Interviewer: The target is a DUF1579 domain-containing protein from Tepidamorphaceae: MSRLTAAAAVLFALAAPGAHAGENGFLKGFTGQWRGTGAVRTAGDAPQEKLVCRVDGTLRGSDQLELSGRCGGDRFTGTFKIALTYNTTKGYYSAVWQDSLGSKSPPLTGLRNGRRLVFKVRHNDFETNGRAVSTLVIDPEDARFRIVGRTMPEAGSDDFVSADLTFLATN

The starting design is a 78-residue minibinder: MDYLERLEGASFEEALEILREAYRELRRSWDDRPGYEDARQAFVYVFEHMAERYNDEIYEYFSPGFFFFLAALFEPRR

Backbone model:
């Protein structure tokens, strides 16, 4: 009885040791200091706006990461925070955006697919009220990670890359 | 533009249109630094009002690109 139970426990542990421990390791990959560059668009027909960002990643406990940073273009700058939390009970990530005015987004829900973390957001277009779906993909690789936002209008317009930022470790 | 009087008592839909006006002025003034700073301050003022009163509603109107654009807008560079 106990030997069969122990064998089952060992098989369970062998089958999933990396999977159940992987979310803390995944979040640890974002700790430290980062410099980001790239571009954003507010709409598919808007000009690209180039940004430079500096971000600090701090792990809080085993399941929370805070990205705290500053982005700027030629004329403006500002701070932000992104709180990423892994829900260990339900197996998904939540993200909360906070700006320097203290405003907080509702939680966005995302899933990890391999090395990528993918959030999906249904929203309105700021200028037209048309419906759209956007994805926000966070794609880490060693000493870099990339954030790509793609917006897919429901009707009438082509999909477009709304954000594309690459962050390099600056330690 | 006198956004303060127009924002008083504004519904979400009214305030959203005011924010859109401020955004359009910001875009029109992009190459003119004196007018650009006034337009930026006006947009930030309207956004702050909406963030205080309509936080959840306003966040339904932002693509990822808009999020990062907003993050880089709240302070002038020195």
């Amino acid at each position: 009885m106990s030997r069969l139970t122990a064998a089952a426990a060992v098989l369970f542990a062998l089958a999933a040791p990396g999977a159940h421990a992987g979310e803390n390791g995944f979040l640890k990959g974002f700790t430290g200091q980062w410099r980001g560059t790239g571009a954003v668009r507010t709409a598919g027909d808007a000009p690209q706006e180039k940004l430079v960002c500096r971000v600090d990643g701090t792990l809080r406990g085993s399941d929370q990461l805070e990205l705290s940073g500053r982005c700027g273009g030629d004329r403006f700058t500002g701070t932000f925070k992104i709180a990423l939390t892994y829900n260990t009970t339900k197996g998904y990530y939540s993200a909360v955006w906070q700006d320097s005015l203290g405003s907080k987004s509702p939680p966005l829900t995302g899933l990890r697919n391999g090395r990528r973390l993918v959030f999906k957001v249904r929203h309105n277009d700021f200028e037209t009220n048309g419906r759209a779906v956007s994805t926000l993909v966070i794609d880490p690789e060693d000493a870099r990670f990339r954030i790509v936002g793609r917006t897919m209008p429901e009707a009438g317009s082509d999909d477009f890359v709304s954000a594309d930022l690459t962050f390099l470790a600056t330690n | 533009m006198d956004y303060l009087e127009r924002l008083e008592g504004a519904s979400f839909e009214e305030a959203l249109e005011i924010l859109r006006e401020a955004y359009r002025e910001l875009r029109r003034s992009w190459d003119d630094r004196p007018g650009y700073e006034d337009a930026r301050q006006a947009f930030v003022y309207v956004f702050e009002h909406m963030a205080e009163r309509y936080n959840d509603e306003i966040y339904e109107y932002f693509s990822p690109g808009f999020f990062f654009f907003l993050a880089a807008l709240f302070e002038p560079r020195r």

How does it sit?

Designer: Every structure and binding verdict here is computed, not measured. Binder helix 5 lies across the target's strands, with Phe67, Phe68 and Ala71 against target Trp97. Helix 2 meets the target loops carrying Phe126 and Phe76, while helices 3 and 4 reach the loop around target Leu101 and Ser103. This design is our baseline.

Interviewer: Binder Tyr61, in helix 4, hydrogen-bonds to target Asn124 and touches Phe126; binder loop residue Ser63 grazes target His123 and its surroundings. Is Tyr61 to Leu with Ser63 to Tyr better, worse or a tie?

Designer: Far worse, by prediction, with no reliable placement on the target. Leucine cannot make tyrosine's side-chain hydrogen bond, and a ring at 63 may crowd the interface. Either could be responsible.

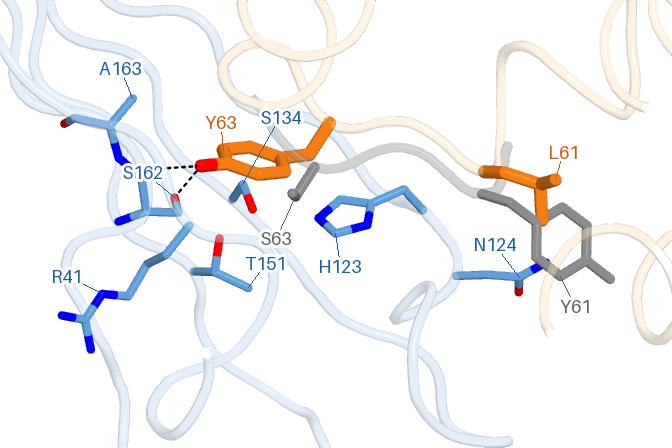
Tyr61 to Leu and Ser63 to Tyr near target His123 and Asn124, with old side chains gray, new ones orange and target residues blue. Here and below, any dashes link polar atoms that lie close in one sampled model; only those that persist from model to model count as bonds in the text.

Interviewer: Binder Leu19, in helix 2, rests on target Phe126, and Gly65 in helix 5 skims target Val40 and Ser162. True or false: Leu19 to Val with Gly65 to Asn strengthens binding.

Designer: False; predicted binding gets far weaker, and the pose is uncertain. Valine may fall short of the target's ring, or there may be no room for a side chain at 65.

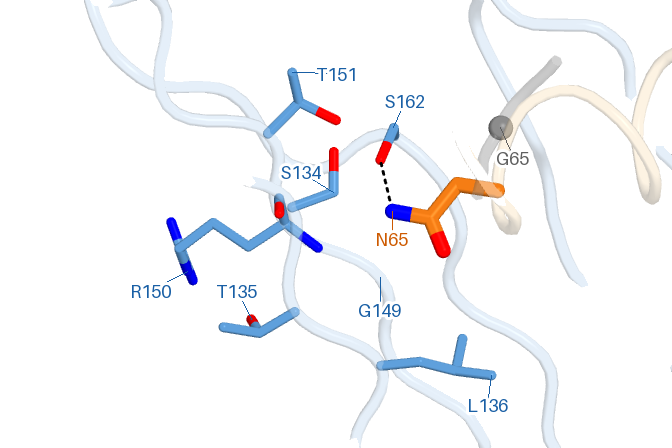
Gly65 to Asn near target Ser134, Gly149 and Ser162.

Interviewer: Binder Phe66, in helix 5, touches target Thr42 and Phe126. Phe74, in the following loop, touches target Asp99 and Leu101. Does Phe66 to His with Phe74 to Tyr make a weaker binder?

Designer: Yes, weaker in the model. His66 keeps the same partners, while Tyr74 trades target Asp99 for Ser100. Both rings are more polar, which may suit these contacts less well. Binder Arg33 also approaches the like-charged target Arg75.

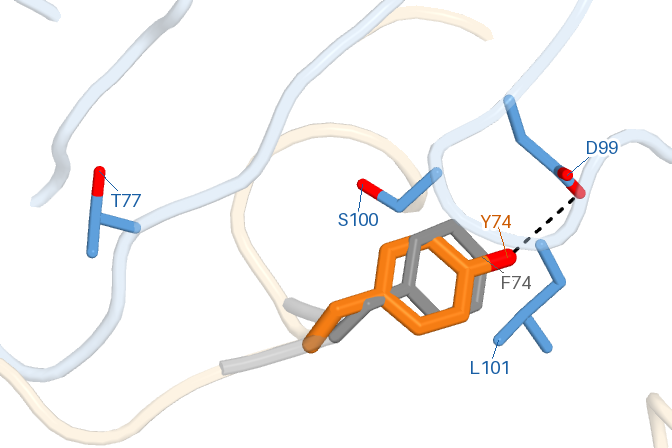
Phe74 to Tyr beside target Asp99, Ser100 and Leu101.

Interviewer: Binder Ala51, in helix 3, brushes target Ser103. Which way does affinity shift with Ala51 to Val plus Phe74 to Asn, removing the ring beside target Leu101?

Designer: Downward; it is predicted to drop. Val51 meets target Gly102 and Ser103, and Asn74 hydrogen-bonds to target Ser100 and, by its backbone, Thr77. But binder Tyr59 loses its bond to target Ser103. The new contacts may not repay that and the missing ring.

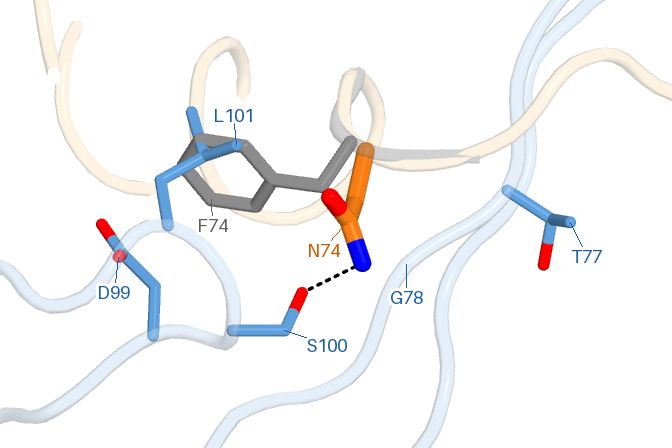
Phe74 to Asn beside target Thr77, Ser100 and Leu101.

Interviewer: Binder Pro64, in helix 5, nestles against target Ser134, Leu136 and Gly149. How would you tag Pro64 to Ser with Phe74 to Met, again beside target Leu101?

Designer: Far worse, as computed. Ser64 exchanges that packing for a hydrogen bond to target Ser162; Met74 keeps target Leu101 but loses Asp99. Proline's rigid, nonpolar ring probably fits those strands better, though its share cannot be separated.

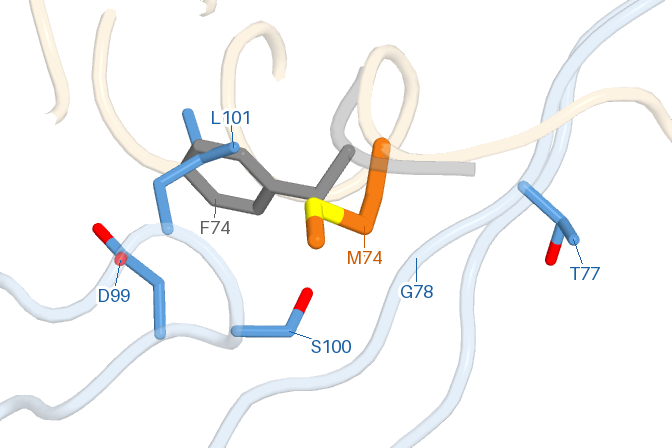
Phe74 to Met beside target Gly78, Ser100 and Leu101.

Interviewer: Binder Asn55, in helix 4, bonds to the backbone of target Lys104. True or false: Asn55 to Pro, with Pro64 to Leu against the strands, strengthens binding.

Designer: False; modelled binding gets much weaker. Pro55 has no lasting target contact and may distort its helix. Leu64 still reaches target Leu136 and Gly149, but binder Phe68 and Ala71 lose target Ile147 and Phe80 respectively, so its bulk may reseat helix 5.

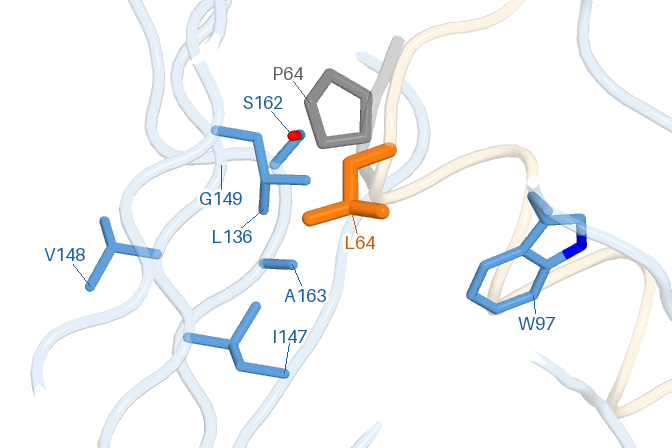
Pro64 to Leu near target Leu136, Gly149 and Ala163.

Interviewer: In the binder's tail, Glu75 forms a salt bridge with target Arg70 and a backbone bond with Thr77, which binder Pro76 only grazes. Does Glu75 to Ile with Pro76 to Tyr weaken binding?

Designer: Yes, greatly, according to the prediction. Ile75 makes neither interaction and lies on target Phe76, while Tyr76 hardly engages. Binder Arg77 also loses its backbone bond to target Arg75, suggesting that the tail's pairing with the target loosens.

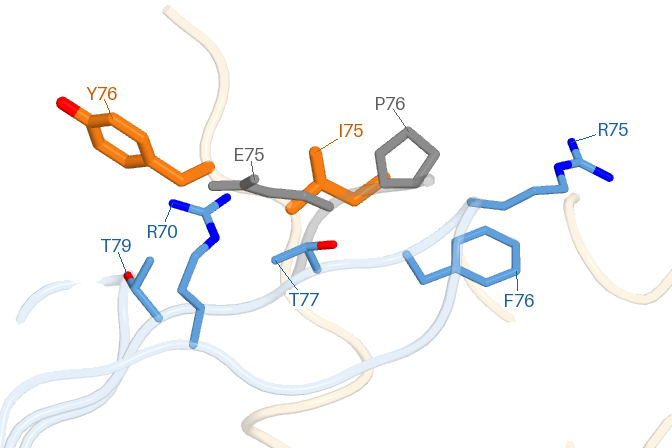
Glu75 to Ile and Pro76 to Tyr near target Arg70, Phe76 and Thr77.

Interviewer: Binder loop residue Asp31 pairs with target Arg75, as binder Glu75 does with target Arg70. Where does Asp31 to Glu with Glu75 to Trp send affinity?

Designer: Steeply downward, the model says. Trp75 keeps the backbone bond to target Thr77 and touches Ser100, but both salt bridges vanish. Glu31 retains the charge without holding contact, so side-chain length probably matters too.

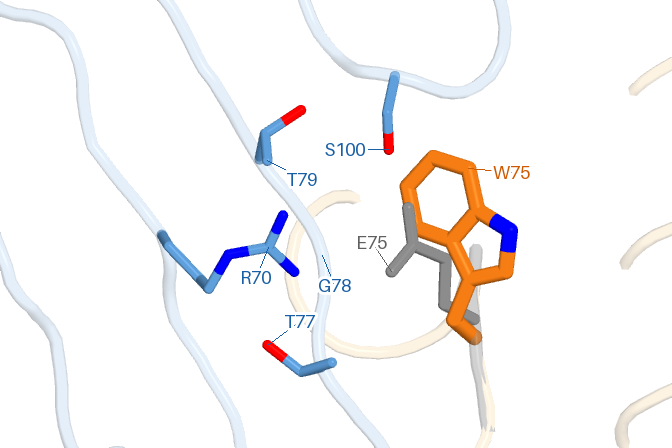
Glu75 to Trp near target Arg70, Thr77 and Ser100.

Interviewer: Binder Arg20, in helix 2, hydrogen-bonds to target Asn129 and the Phe126 backbone. Take Arg20 to Glu, with Phe74 to Leu beside target Leu101: better, worse or a tie?

Designer: Far worse in the prediction. Glu20 still touches target Phe126 but cannot donate those bonds, a plausible cost. Leu74, like the other replacements there, keeps target Leu101 and loses Asp99, though none of them appears alone.

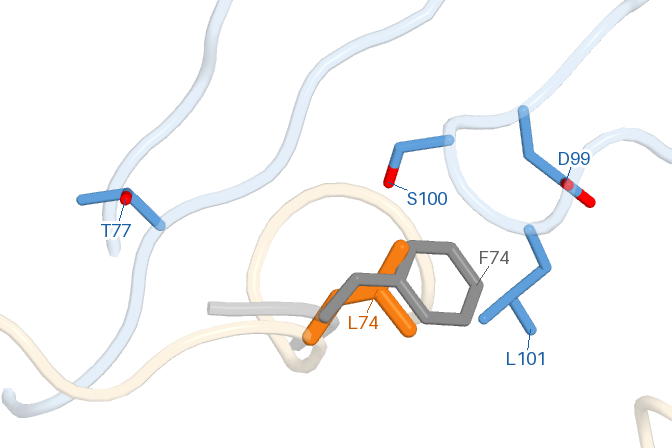
Phe74 to Leu beside target Asp99, Ser100 and Leu101.

Interviewer: Binder tail residue Arg77 lies along target Arg75, Phe76 and Thr77. True or false: Arg77 to Glu, with Leu19 to Glu against target Phe126, strengthens binding.

Designer: False; expected binding is far weaker, and no convincing pose emerges. An acid might seem suited to target Arg75, but burying another against target Phe126 is probably costly. The pairing leaves Glu77's own effect unknown.

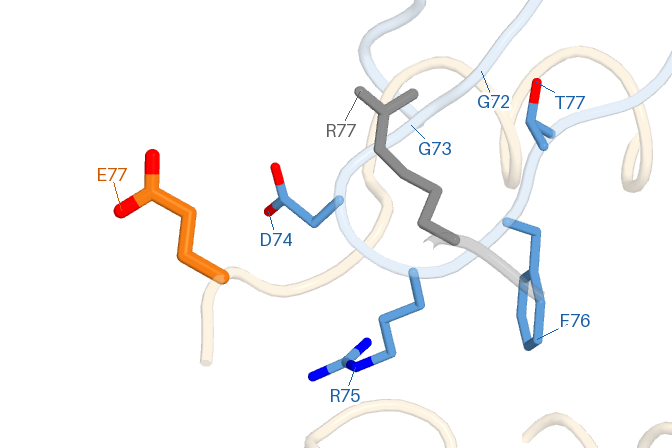
Arg77 to Glu, overlaid on the baseline pose, near target Arg75, Phe76 and Thr77.

Interviewer: Binder Leu16, in helix 2, touches target Phe126, and Tyr36 in helix 3 touches target Arg75 and Phe76. Is the mutant with Leu16 to Asn and Tyr36 to Ser weaker?

Designer: Yes, predicted to be much weaker, with no dependable docking. Both replacements put small polar groups at packing sites. Losing the nonpolar cover on target Phe126 is one possible cause.

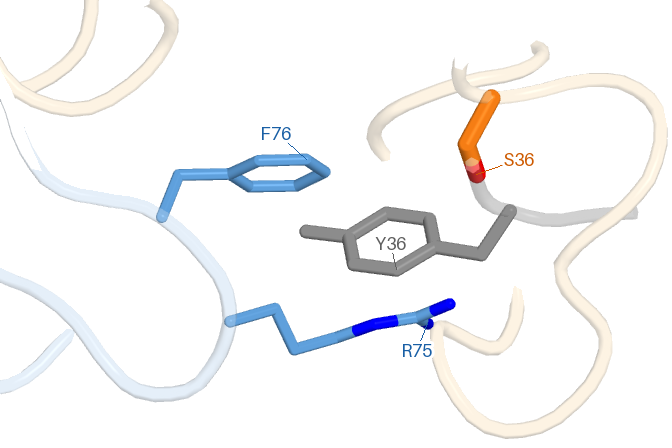
Tyr36 to Ser near target Arg75 and Phe76.

Interviewer: Binder Ala72, in helix 5, sits on target Cys71 and Gly72 and shares a backbone bond with Thr77. Which way does affinity move for Ala72 to Lys, with Ser63 to Asn in the lightly engaged loop?

Designer: Neither way; predicted affinity is about unchanged, so the baseline stays. Lys72 turns to target Leu51 and forms a salt bridge with Glu49. Asn63 bonds to the backbone of target Thr42. These gains may just offset the losses, which include binder Trp30's backbone bond to target Arg75.

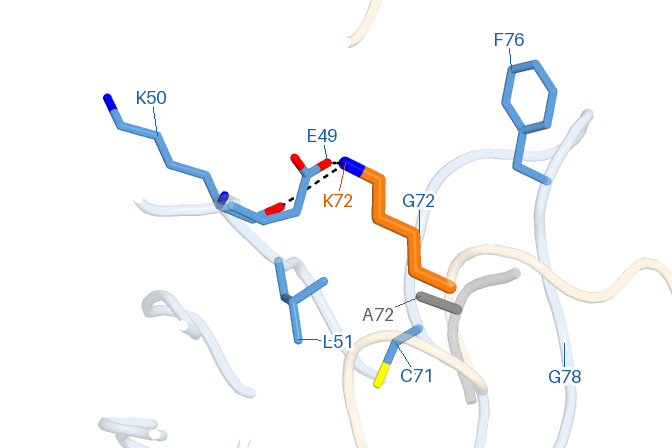
Ala72 to Lys near target Glu49, Leu51 and Cys71.

Interviewer: In binder helix 2, Leu26 has no stable target partner, while Arg27 pairs with target Glu127. How do you tag Leu26 to Gln with Arg27 to Phe?

Designer: Worse, as modelled. Neither new residue holds the target, although binder Arg28 takes over the salt bridge. Binder Asn55 and Tyr59 lose hydrogen bonds farther away, so the cost may be indirect; the local contacts don't settle it.

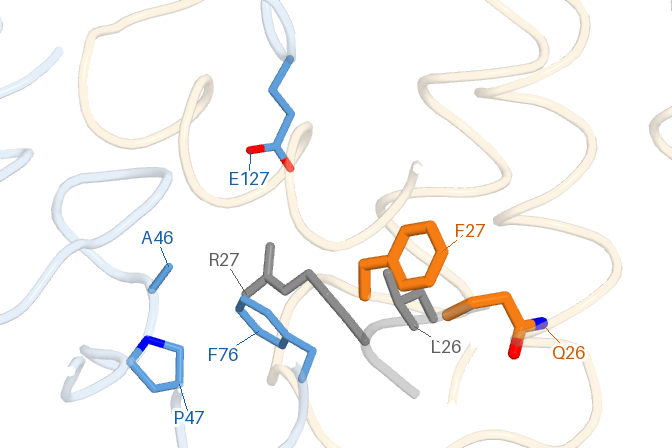
Leu26 to Gln and Arg27 to Phe near target Pro47, Phe76 and Glu127.

Interviewer: Binder Tyr59, in helix 4, bonds to target Ser103 and lines that loop through Pro106. True or false: Tyr59 to Arg, with Tyr36 to His beside target Phe76, strengthens binding.

Designer: False; computed binding gets weaker. His36 disengages. Arg59 bonds to the backbone of target Lys104 but packs against only Pro106, and binder Asn55 and Tyr61 lose hydrogen bonds. A flat ring probably supports this loop better than a flexible chain.

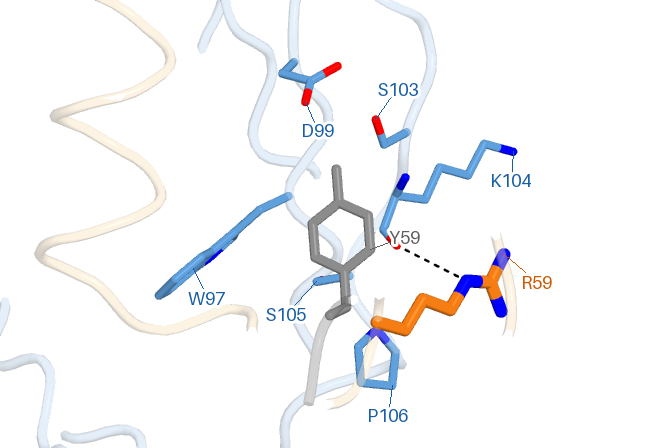
Tyr59 to Arg near target Ser103, Lys104 and Pro106.

Interviewer: Binder Val44, in helix 3, touches target Leu101. Ala71, in helix 5, tucks against target Phe80 and Trp97, with a backbone bond to Gly78. Does Val44 to Tyr with Ala71 to Ser weaken binding?

Designer: Yes, by a large predicted margin. Both new residues make only glancing contact, and the backbone bond disappears. A hydroxyl may be unwelcome against those aromatic rings, and tyrosine may be too large for valine's place.

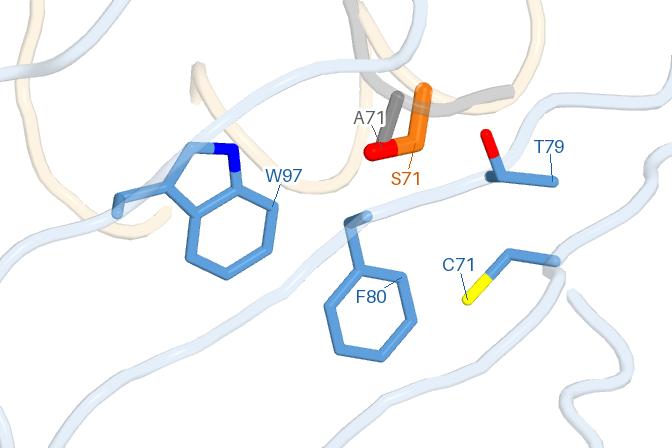
Ala71 to Ser near target Phe80 and Trp97.

Interviewer: Consider Arg20 to Tyr, where the binder bonds to target Phe126 and Asn129, with Ser63 to Pro, where it grazes target His123. Which direction does affinity take?

Designer: Sharply downward, by prediction. Tyr20 bonds to target Asn124 and Asn129, and Pro63 meets target His123, but the binder shifts and its Leu16 leaves target Phe126. The new contacts seem to come at the expense of the overall fit.

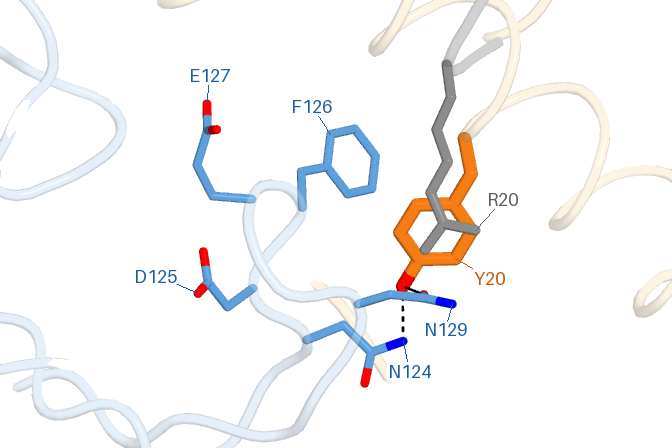
Arg20 to Tyr near target Asn124, Phe126 and Asn129.

Interviewer: Binder Tyr36 and Arg77 both touch target Arg75 and Phe76. Is Tyr36 to Ala with Arg77 to Leu better, worse or a tie?

Designer: Better in the model, and this mutant becomes the baseline. Ala36 only brushes target Phe76, so the tyrosine is dispensable here. Leu77 keeps arginine's packing and backbone bond while removing a positive charge beside target Arg75, which may ease repulsion. Alanine also favors a helix more than serine or histidine does. Neither replacement can take sole credit.

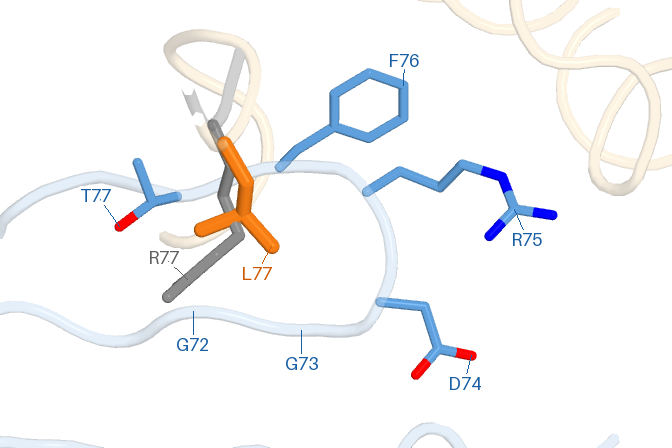
Arg77 to Leu near target Arg75, Phe76 and Thr77.

Interviewer: In helix 3 of that baseline, Arg33 has no persistent target contact, and Glu48 skims target Leu101. True or false: Arg33 to Pro with Glu48 to Lys strengthens binding.

Designer: True, predicted binding improves, and both are kept. Neither gains a contact, so the reason is unclear. Proline may steady the start of the helix, and it removes a charge that approaches target Arg75 in some mutants. Elsewhere, binder Asn55 and Tyr59 gain hydrogen bonds to target Ser103 and Asp99 respectively.

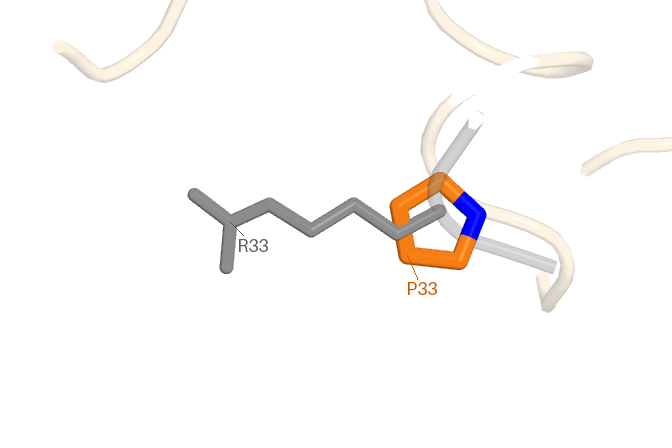
Arg33 to Pro, with no target residue near enough to be drawn.

Interviewer: Which design comes out best overall?

Designer: The one carrying Arg33 to Pro, Tyr36 to Ala, Glu48 to Lys and Arg77 to Leu. It is predicted to bind better than the start, with a confidently modelled interface: MDYLERLEGASFEEALEILREAYRELRRSWDDPPGAEDARQAFVYVFKHMAERYNDEIYEYFSPGFFFFLAALFEPLR

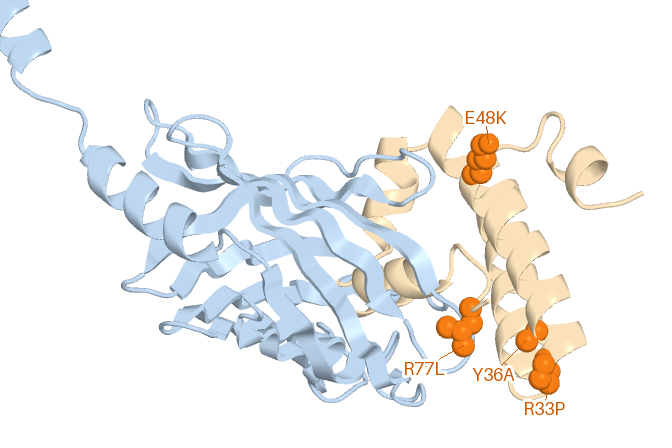
The whole final complex, with the target pale blue, the binder pale orange and the replaced side chains as orange spheres.

Interviewer: What does this target want from a binder?

Designer: The predictions favor a nonpolar helix 5 on the target's strands: Pro64, aromatic residues from 66 to 69, and small Gly65 and Ala71. Around target Phe126, they favor binder Leu16 and Leu19 for packing, with Arg20 and Tyr61 supplying hydrogen bonds. Binder Val44 and Phe74 cover target Leu101, while binder Asn55 and Tyr59 hold the adjoining loop.

Target Arg75 and Arg70 are best met by binder Asp31 and Glu75 respectively, with an uncharged leucine at 77 and backbone pairing along target Thr77 and Gly78. The room for change lies at peripheral binder positions 33, 36 and 48, and Asn63 with Lys72 is tolerated.

Because replacements come in pairs, each preference is an inference. Still, the predictions argue against polar groups at the nonpolar contacts, large side chains in tight sites, and new contacts bought by disturbing the existing fit.